Mutations in a minibinder against dihydrofolate reductase

The target is dihydrofolate reductase, with the sequence: MQRKMILAMDLDGCIGKDDGLPWRLRADMLRFKRLTIGDGNNAVLMGRTTWESLPEAYRPLENRLNIVVSRNQEYALQEANVSSSIENGLFIAEENQSDICWIIGGANVYEQCRELVDEIHVTMVQTNQSGEIRVGLFSENDWEKEIVETVPSDDKNEHETTYVILRRKS

The starting design is: SRERREARLAAKLDRLLEDGGVEALFERHRARLGSPSRAFAQFVANLLREARRVFGDAARERYRELFDYLEENFPEVLR

Folding the sequences together gives this model.
Amino acid sequence: MQRKMILAMDLDGCIGKDDGLPWRLRADMLRFKRLTIGDGNNAVLMGRTTWESLPEAYRPLENRLNIVVSRNQEYALQEANVSSSIENGLFIAEENQSDICWIIGGANVYEQCRELVDEIHVTMVQTNQSGEIRVGLFSENDWEKEIVETVPSDDKNEHETTYVILRRKS
Amino acid sequence: SRERREARLAAKLDRLLEDGGVEALFERHRARLGSPSRAFAQFVANLLREARRVFGDAARERYRELFDYLEENFPEVLR
Repeated sequence: MQRKMILAMDLDGCIGKDDGLPWRLRADMLRFKRLTIGDGNNAVLMGRTTWESLPEAYRPLENRLNIVVSRNQEYALQEANVSSSIENGLFIAEENQSDICWIIGGANVYEQCRELVDEIHVTMVQTNQSGEIRVGLFSENDWEKEIVETVPSDDKNEHETTYVILRRKS
Repeated sequence: SRERREARLAAKLDRLLEDGGVEALFERHRARLGSPSRAFAQFVANLLREARRVFGDAARERYRELFDYLEENFPEVLR
């Protein structure tokens, strides 16, 4: 099973704010859906806060095994798989024979998984100071960078974005 | 395709039983993580719910070992 991370971040490393995403980026949303679904045998792993931030119409994320990490032993969901840890969540994804487990946030889950993933799919949002929720930047010493595409701003995409794939250096 | 998804579901469930059946499956999970996992039982229950949707009444007979184990040890995940 491959382990991959996917996130959108501004130039300062911001990924969100208190009441959700600091932007609307239709192209990024469509890419997220396409990449995480793949051929229909992938998992998505997220923290409780990220799960609760999804609109109800998008819970669970369709055609993907949804794994929600919570240390609260009484936290239970009928529509997702609650795991007590990231390690247990990755084990469930392996037992499902998932092709890819996608790490989809939030900040604490991203930081705990940095050393566990083979690839990071980053949407660089060409703005700054977008909010208070941040992750550390990715060092060019550790990651080989591939620039895949740039999407201009328009009425559906508040900012220009650059889609980048980071692959771990051996 | 629907046929490919049904084949994958059957393969996933059959693999859960390959290495010594349901008791060995849950023992490997417990031994790895140090406690019985309701989260893993819920995962198995979710696969069995999908099996009922796909295979109908035949799912209970085909995967009887999994259903019986969950009923005995984790009845709450079948509700």

All structures and binding effects described here, however plausible, are computed predictions and not measurements.

Trial 1. Against the starting design, H29Y/N46F likely wins on predicted binding by a wide margin. In binder helix 2, Y29 keeps the histidine's packing against target F91 but gives up its hydrogen bond to N88. In helix 3, position 46 trades a hydrogen bond to target N81 for packing against L65, a nonpolar strand residue suited to a phenyl ring. The pose shifts: binder K12, A39 and Q42 gain hydrogen bonds, while R15 and F40 lose packing. The two effects cannot be separated here, and the double mutant becomes the current lead.

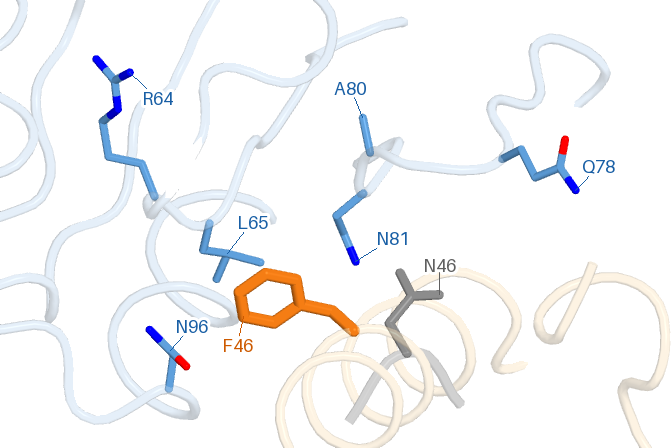
N46F near target L65, N81 and N96, with the old side chain in gray, the new one in orange and target residues in blue. Only one of the repeated predictions is pictured each time, with dashes for its possible hydrogen bonds; some don't hold up in repeat predictions, and the text doesn't count them.

Trial 2. In the model, L47M/R79K appears to compromise binding. Position 47 in helix 3 only grazes target N96 with either side chain. At the binder's C-terminus, the backbone of R79 hydrogen-bonds to target Q78, whereas K79 merely brushes it. Binder R4 also loses its salt bridge to target D39, and binder K12 a hydrogen bond to N96. These polar losses may explain the decline, and the lead is unchanged.

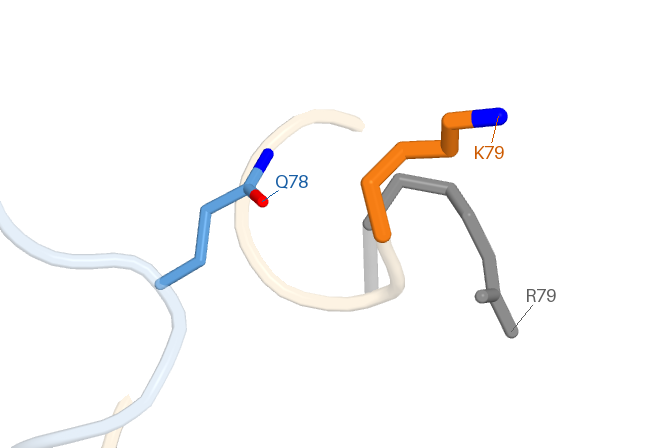
R79K beside target Q78.

Trial 3. The prediction for R32M/R49G places it far below the current lead. M32 in helix 2 packs against target F91 as the arginine does. G49 in helix 3 gives up faint contacts with target Q78 and E79, and binder Q42 stops packing against N81. These changes seem small for so large a drop. Glycine may destabilize the helix, or the lost positive charges may matter near an acidic surface. Neither mutation is kept.

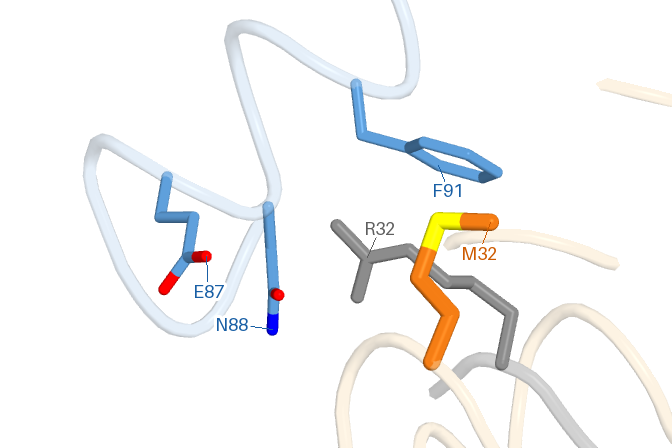
R32M with target E87, N88 and F91.

Trial 4. Against the current lead, R15H likely loses on predicted binding. R15 in helix 1 lightly touches target E95 and Q97, while histidine reaches only Q97. Binder Q42 also loses its hydrogen bond to the target A80 backbone. A long cationic side chain may suit the neighborhood of E95 better than a short, mostly neutral ring. R15 stays.

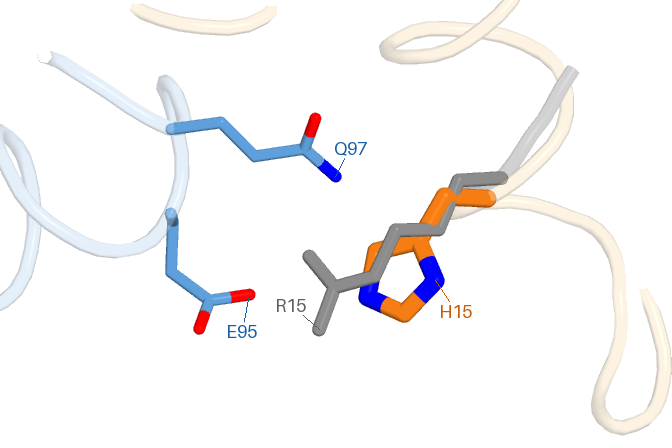
R15H near target E95 and Q97.

Trial 5. F46S appears to weaken modelled binding. The small, polar serine in helix 3 scarcely reaches target L65, and the bond from binder Q42 to the target A80 backbone again disappears. This single mutation suggests that covering L65 with a large nonpolar group is useful, and that N46F contributes to the gain in trial 1. F46 is retained.

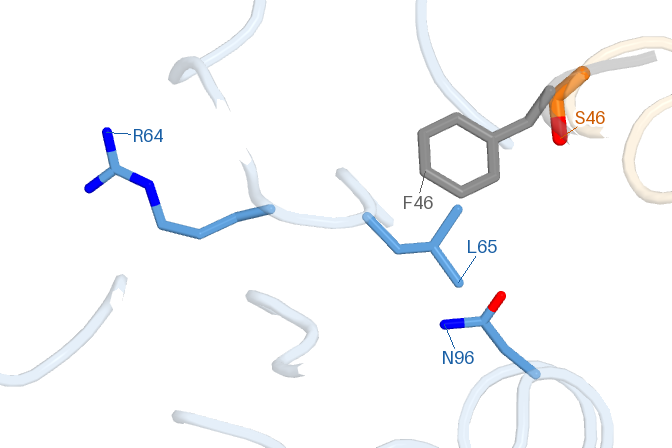
F46S with target R64, L65 and N96.

Trial 6. The calculation puts R38H below the current lead. In helix 3, R38 makes glancing contact with target A76 and L77, and histidine with A76 alone. So small a difference does not readily explain the result, although arginine's reach may help along this target loop. The lead keeps R38.

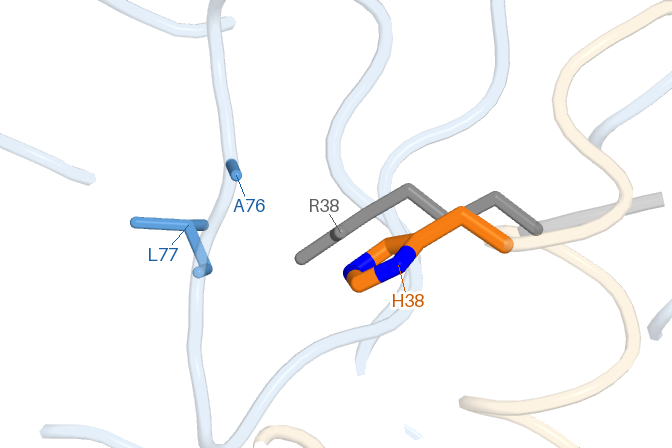
R38H beside target A76 and L77.

Trial 7. Against the current lead, R4E/R8D/F46L likely loses heavily on predicted binding. In helix 1, R4 forms a salt bridge with target D39, while R8 hydrogen-bonds to the D39 backbone and packs against N41. Both acidic replacements lose steady contact, as expected of negative charges facing an aspartate. L46 packs against target E79, A80 and N81 instead of L65. Binder R49 gains a hydrogen bond to the target Q78 backbone, but binder Q42 loses its packing on N81. Charge reversal and the uncovering of L65 may both contribute, and the variant is dropped.

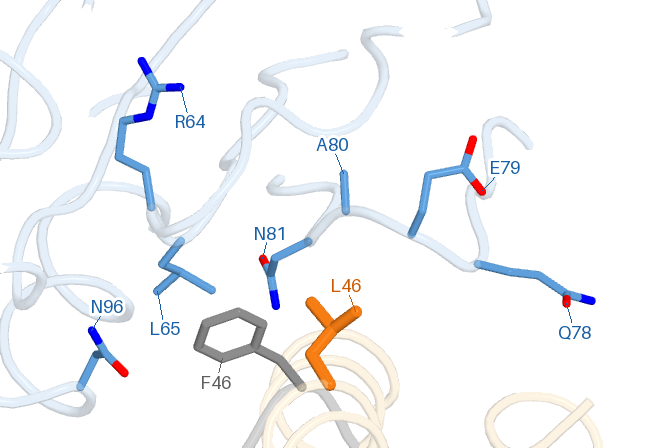
F46L among target L65, E79, A80 and N81.

Trial 8. In the model, R8L/F43V/R53N appears to compromise binding severely. No reliable pose emerges, so only the original contacts can be described. Binder R8 engages target D39 and N41, and R53 in helix 3 just brushes N63. F43, in the same helix, packs against target L65, I92, E95 and N96, spanning a strand and a helix. Valine is probably too small to fill that site, though its effect is not isolated. The lead stands.

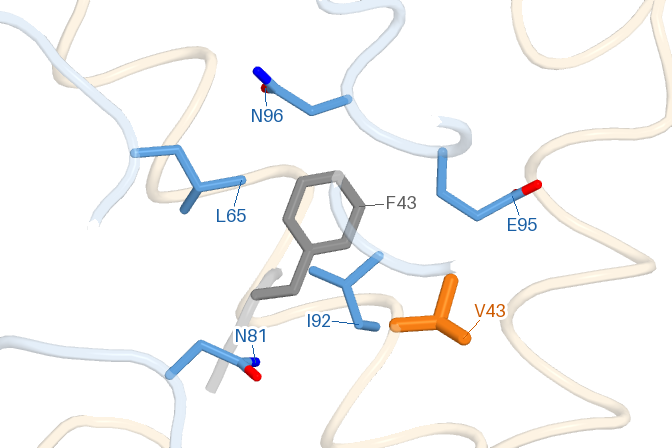
F43V laid onto the earlier design's pose, with target L65, I92, E95 and N96.

Trial 9. The prediction for R32N/Q42K places it far below the current lead. The variant cannot be positioned on the target with confidence. In the lead, R32 rests against target F91, and Q42 in helix 3 hydrogen-bonds to the backbone of target L77, A80 and V82 while packing against N81. A glutamine amide both donates and accepts hydrogen bonds, whereas lysine only donates, and asparagine lacks arginine's reach. Either change could be responsible, and both are discarded.

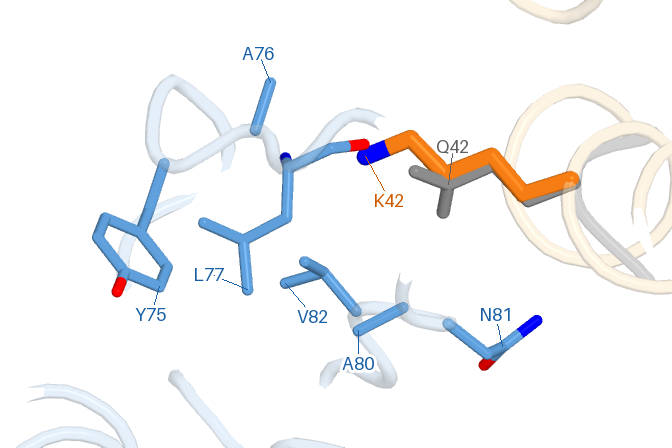
Q42K laid onto the earlier design's pose, with target L77, A80, N81 and V82.

Trial 10. Against the current lead, R53M likely ties on predicted binding. The arginine in helix 3 has only a marginal contact with target N63, and methionine has no persistent contact. Position 53 therefore seems to contribute little to the interface. With no gain, the lead keeps R53.

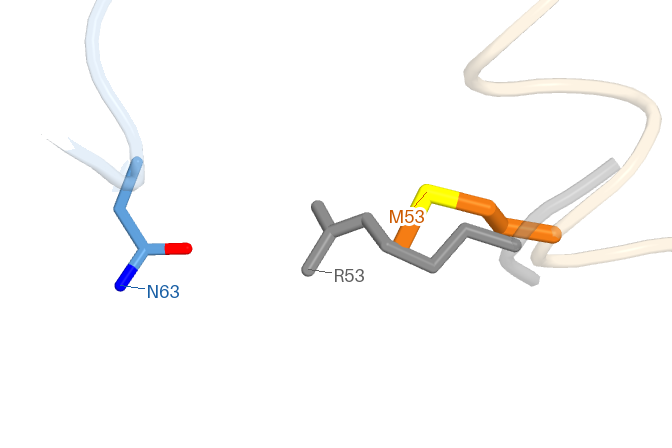
R53M near target N63.

Trial 11. K12H/R53K appears to weaken modelled binding sharply. K12 in helix 1 hydrogen-bonds to target N41 and to both the side chain and backbone of N96. Histidine still packs against N96 and Q97 but replaces those bonds with one to the E95 backbone. K53 has no steady contact. Binder R8 gains a bond to the target Q97 backbone, and binder Q42 loses its bond to A80. Since position 53 tolerates methionine, the likelier cause is removal of the flexible lysine linking the two target asparagines. Neither mutation is adopted.

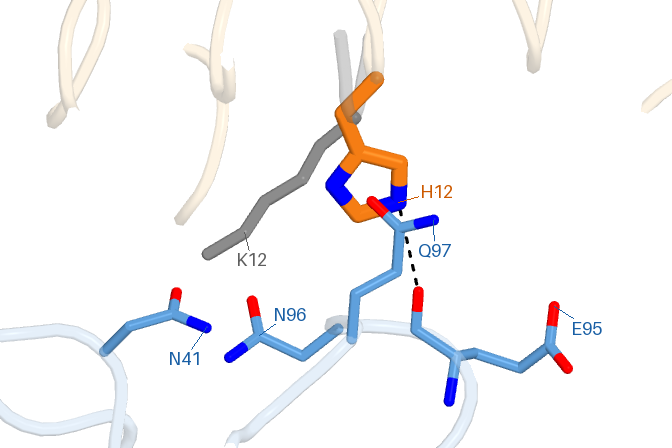
K12H with target N41, E95, N96 and Q97.

Trial 12. The calculation puts L33F/A39Y/Y63W above the current lead. F33 in helix 2 extends the leucine's packing on target N88 and F91 to E87. In helix 3, A39 offers only a backbone hydrogen bond to target N81. Y39 instead packs against V82, S83 and S84 and hydrogen-bonds to the backbone of N72, Q73 and Y75, a good use of a broad ring with a polar tip. Position 63 in helix 4 has no steady target contact before or after.

The pose shifts, with binder Y29 now bonding to and packing on target N88, and binder R15 packing on Q97. Binder K12 loses its bonds to N96 and R4 its salt bridge to target D39, so that bridge seems dispensable. Y39 shows the largest change in contacts, but its share of the gain is unknown. All three mutations enter the lead.

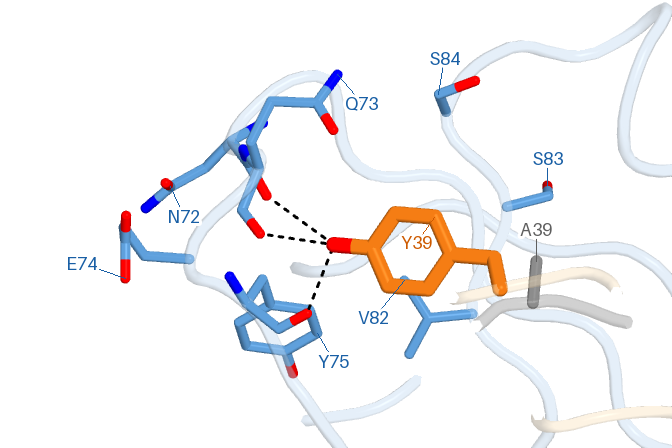
A39Y with target N72, Q73, Y75, V82, S83 and S84.

Trial 13. Against the current lead, K12F/F43W likely loses on predicted binding by a wide margin. The model finds no dependable pose. Phenylalanine at position 12 cannot reproduce the lysine's hydrogen bond to target N41, and tryptophan may be too bulky for the site that F43 occupies among target L65, I92, E95 and N96. Both explanations remain tentative, and the lead is unchanged.

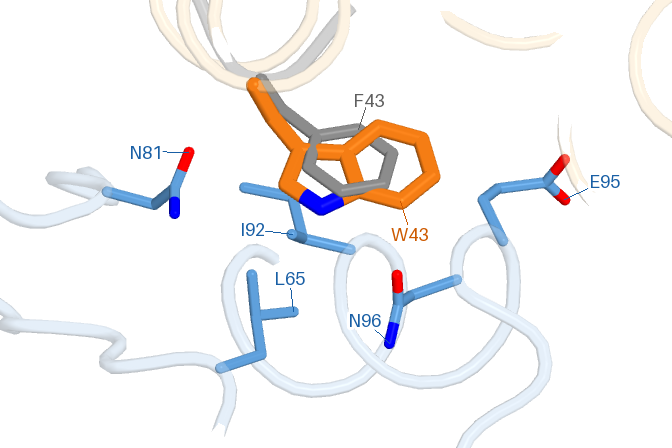
F43W laid onto the earlier design's pose, with target L65, I92, E95 and N96.

Trial 14. In the model, R28Y/R38I/F43H appears to compromise binding greatly. Position 28 in helix 2 exchanges a salt bridge with target E95 for packing against F91. Neither R38 nor I38 holds a steady contact in this comparison. H43 hydrogen-bonds to target N81 and still packs against I92 and N96, but leaves L65 and E95. The pose shifts, and binder R32 and Y39 lose packing on target F91 and S83, respectively. A smaller, polar ring may suit the partly nonpolar site at position 43 poorly, although the lost salt bridge could also matter. The variant is set aside.

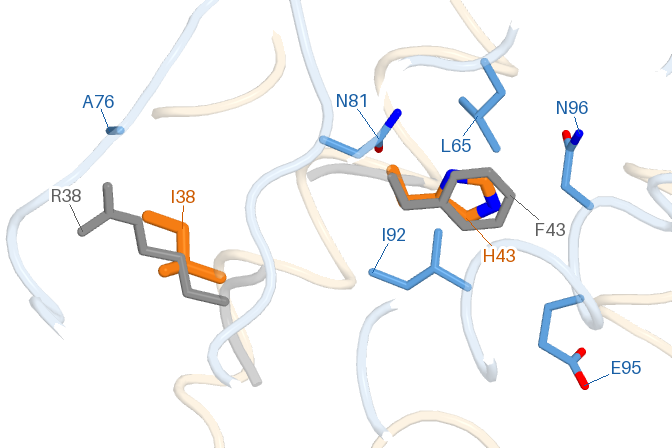
F43H and R38I with target L65, A76, N81, I92, E95 and N96.

Trial 15. The prediction for F40Y places it above the current lead. The ring in helix 3 keeps its packing against target F91 and E95, extends it to I92, and adds a hydrogen bond to E95. Binder K12 regains its bonds to target N96 and binder Q42 bonds to the L77 backbone, while Y29 loses its packing on N88. The added hydroxyl plausibly supplies a partner for the glutamate without sacrificing nonpolar contact. This single mutation is carried forward.

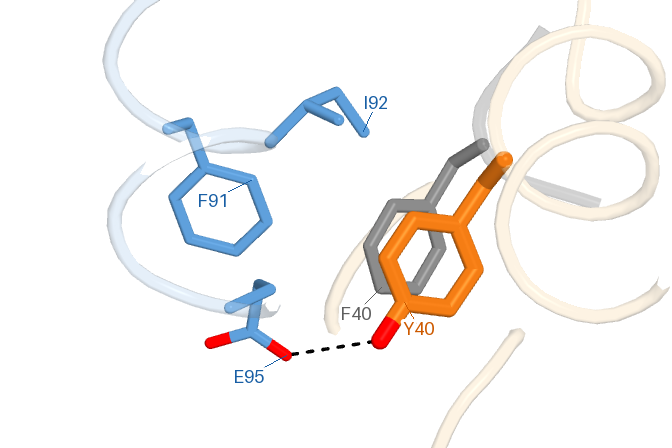
F40Y against target F91, I92 and E95.

Trial 16. Against the current lead, L16V/R38F likely loses heavily on predicted binding. V16 in helix 1 gives up a faint contact with target E95. R38 in this lead hydrogen-bonds to the target Q73 backbone, whereas phenylalanine only skims A76. Binder Y39 also loses its bonds to target Q73 and Y75, and binder Q42 its bond to A80. New contacts from binder R8 to target D39 and from Y29 to N88 evidently do not compensate. Weaker attachment to the target loop is a plausible cause, though valine's low helix propensity may contribute. Neither mutation is kept.

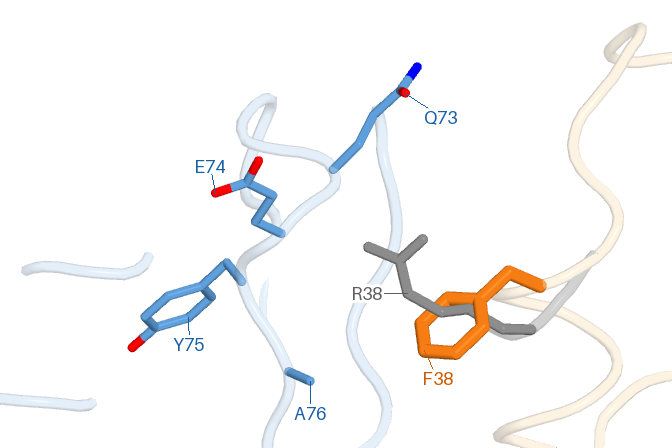
R38F beside target Q73, E74, Y75 and A76.

The best design overall comes from trial 15 and carries H29Y/L33F/A39Y/F40Y/N46F/Y63W. It has a confidently modelled interface and is predicted to bind far better than the starting design.

Its sequence is: SRERREARLAAKLDRLLEDGGVEALFERYRARFGSPSRYYAQFVAFLLREARRVFGDAARERWRELFDYLEENFPEVLR

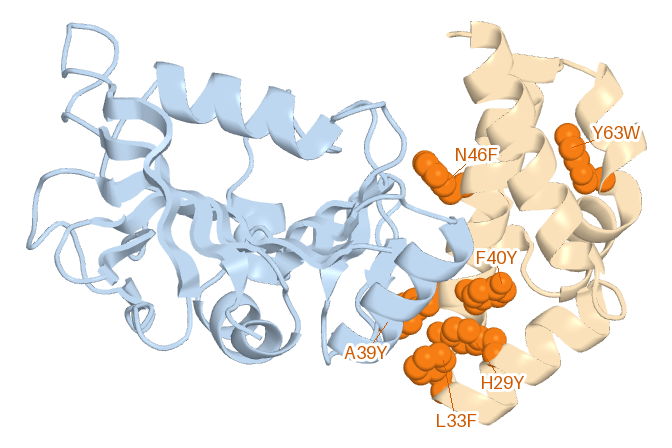
The final complex, with the target in pale blue, the binder in pale orange and side chains that differ from the start as orange spheres.

The predictions favor a binder that covers the target's nonpolar patch with aromatic rings. Binder F43 and F46 lie over target L65, with F43 also reaching I92, while Y29, F33 and Y40 gather around target F91. Tyrosine suits places where a polar partner borders the packing surface: binder Y40 at target E95, Y29 at N88, and Y39 along the backbone of the N72–Y75 loop. Single mutations directly support Y40 and F46, whereas Y29, F33 and Y39 are supported only in combination.

Around these rings, the predictions favor long polar side chains. Binder Q42 and R38 bond to the target backbone between Q73 and V82, K12 links target N41 and N96, and R32 lies against F91 while forming a salt bridge with E87. Binder R15, which packs on target Q97, is preferred to histidine. Positions 53 and 63 make little or no contact.

The predictions argue against shrinking F46, replacing R38 or placing acidic residues opposite target D39. They also disfavor every variant that replaces K12, R32, Q42 or F43, though each of those carries other mutations as well.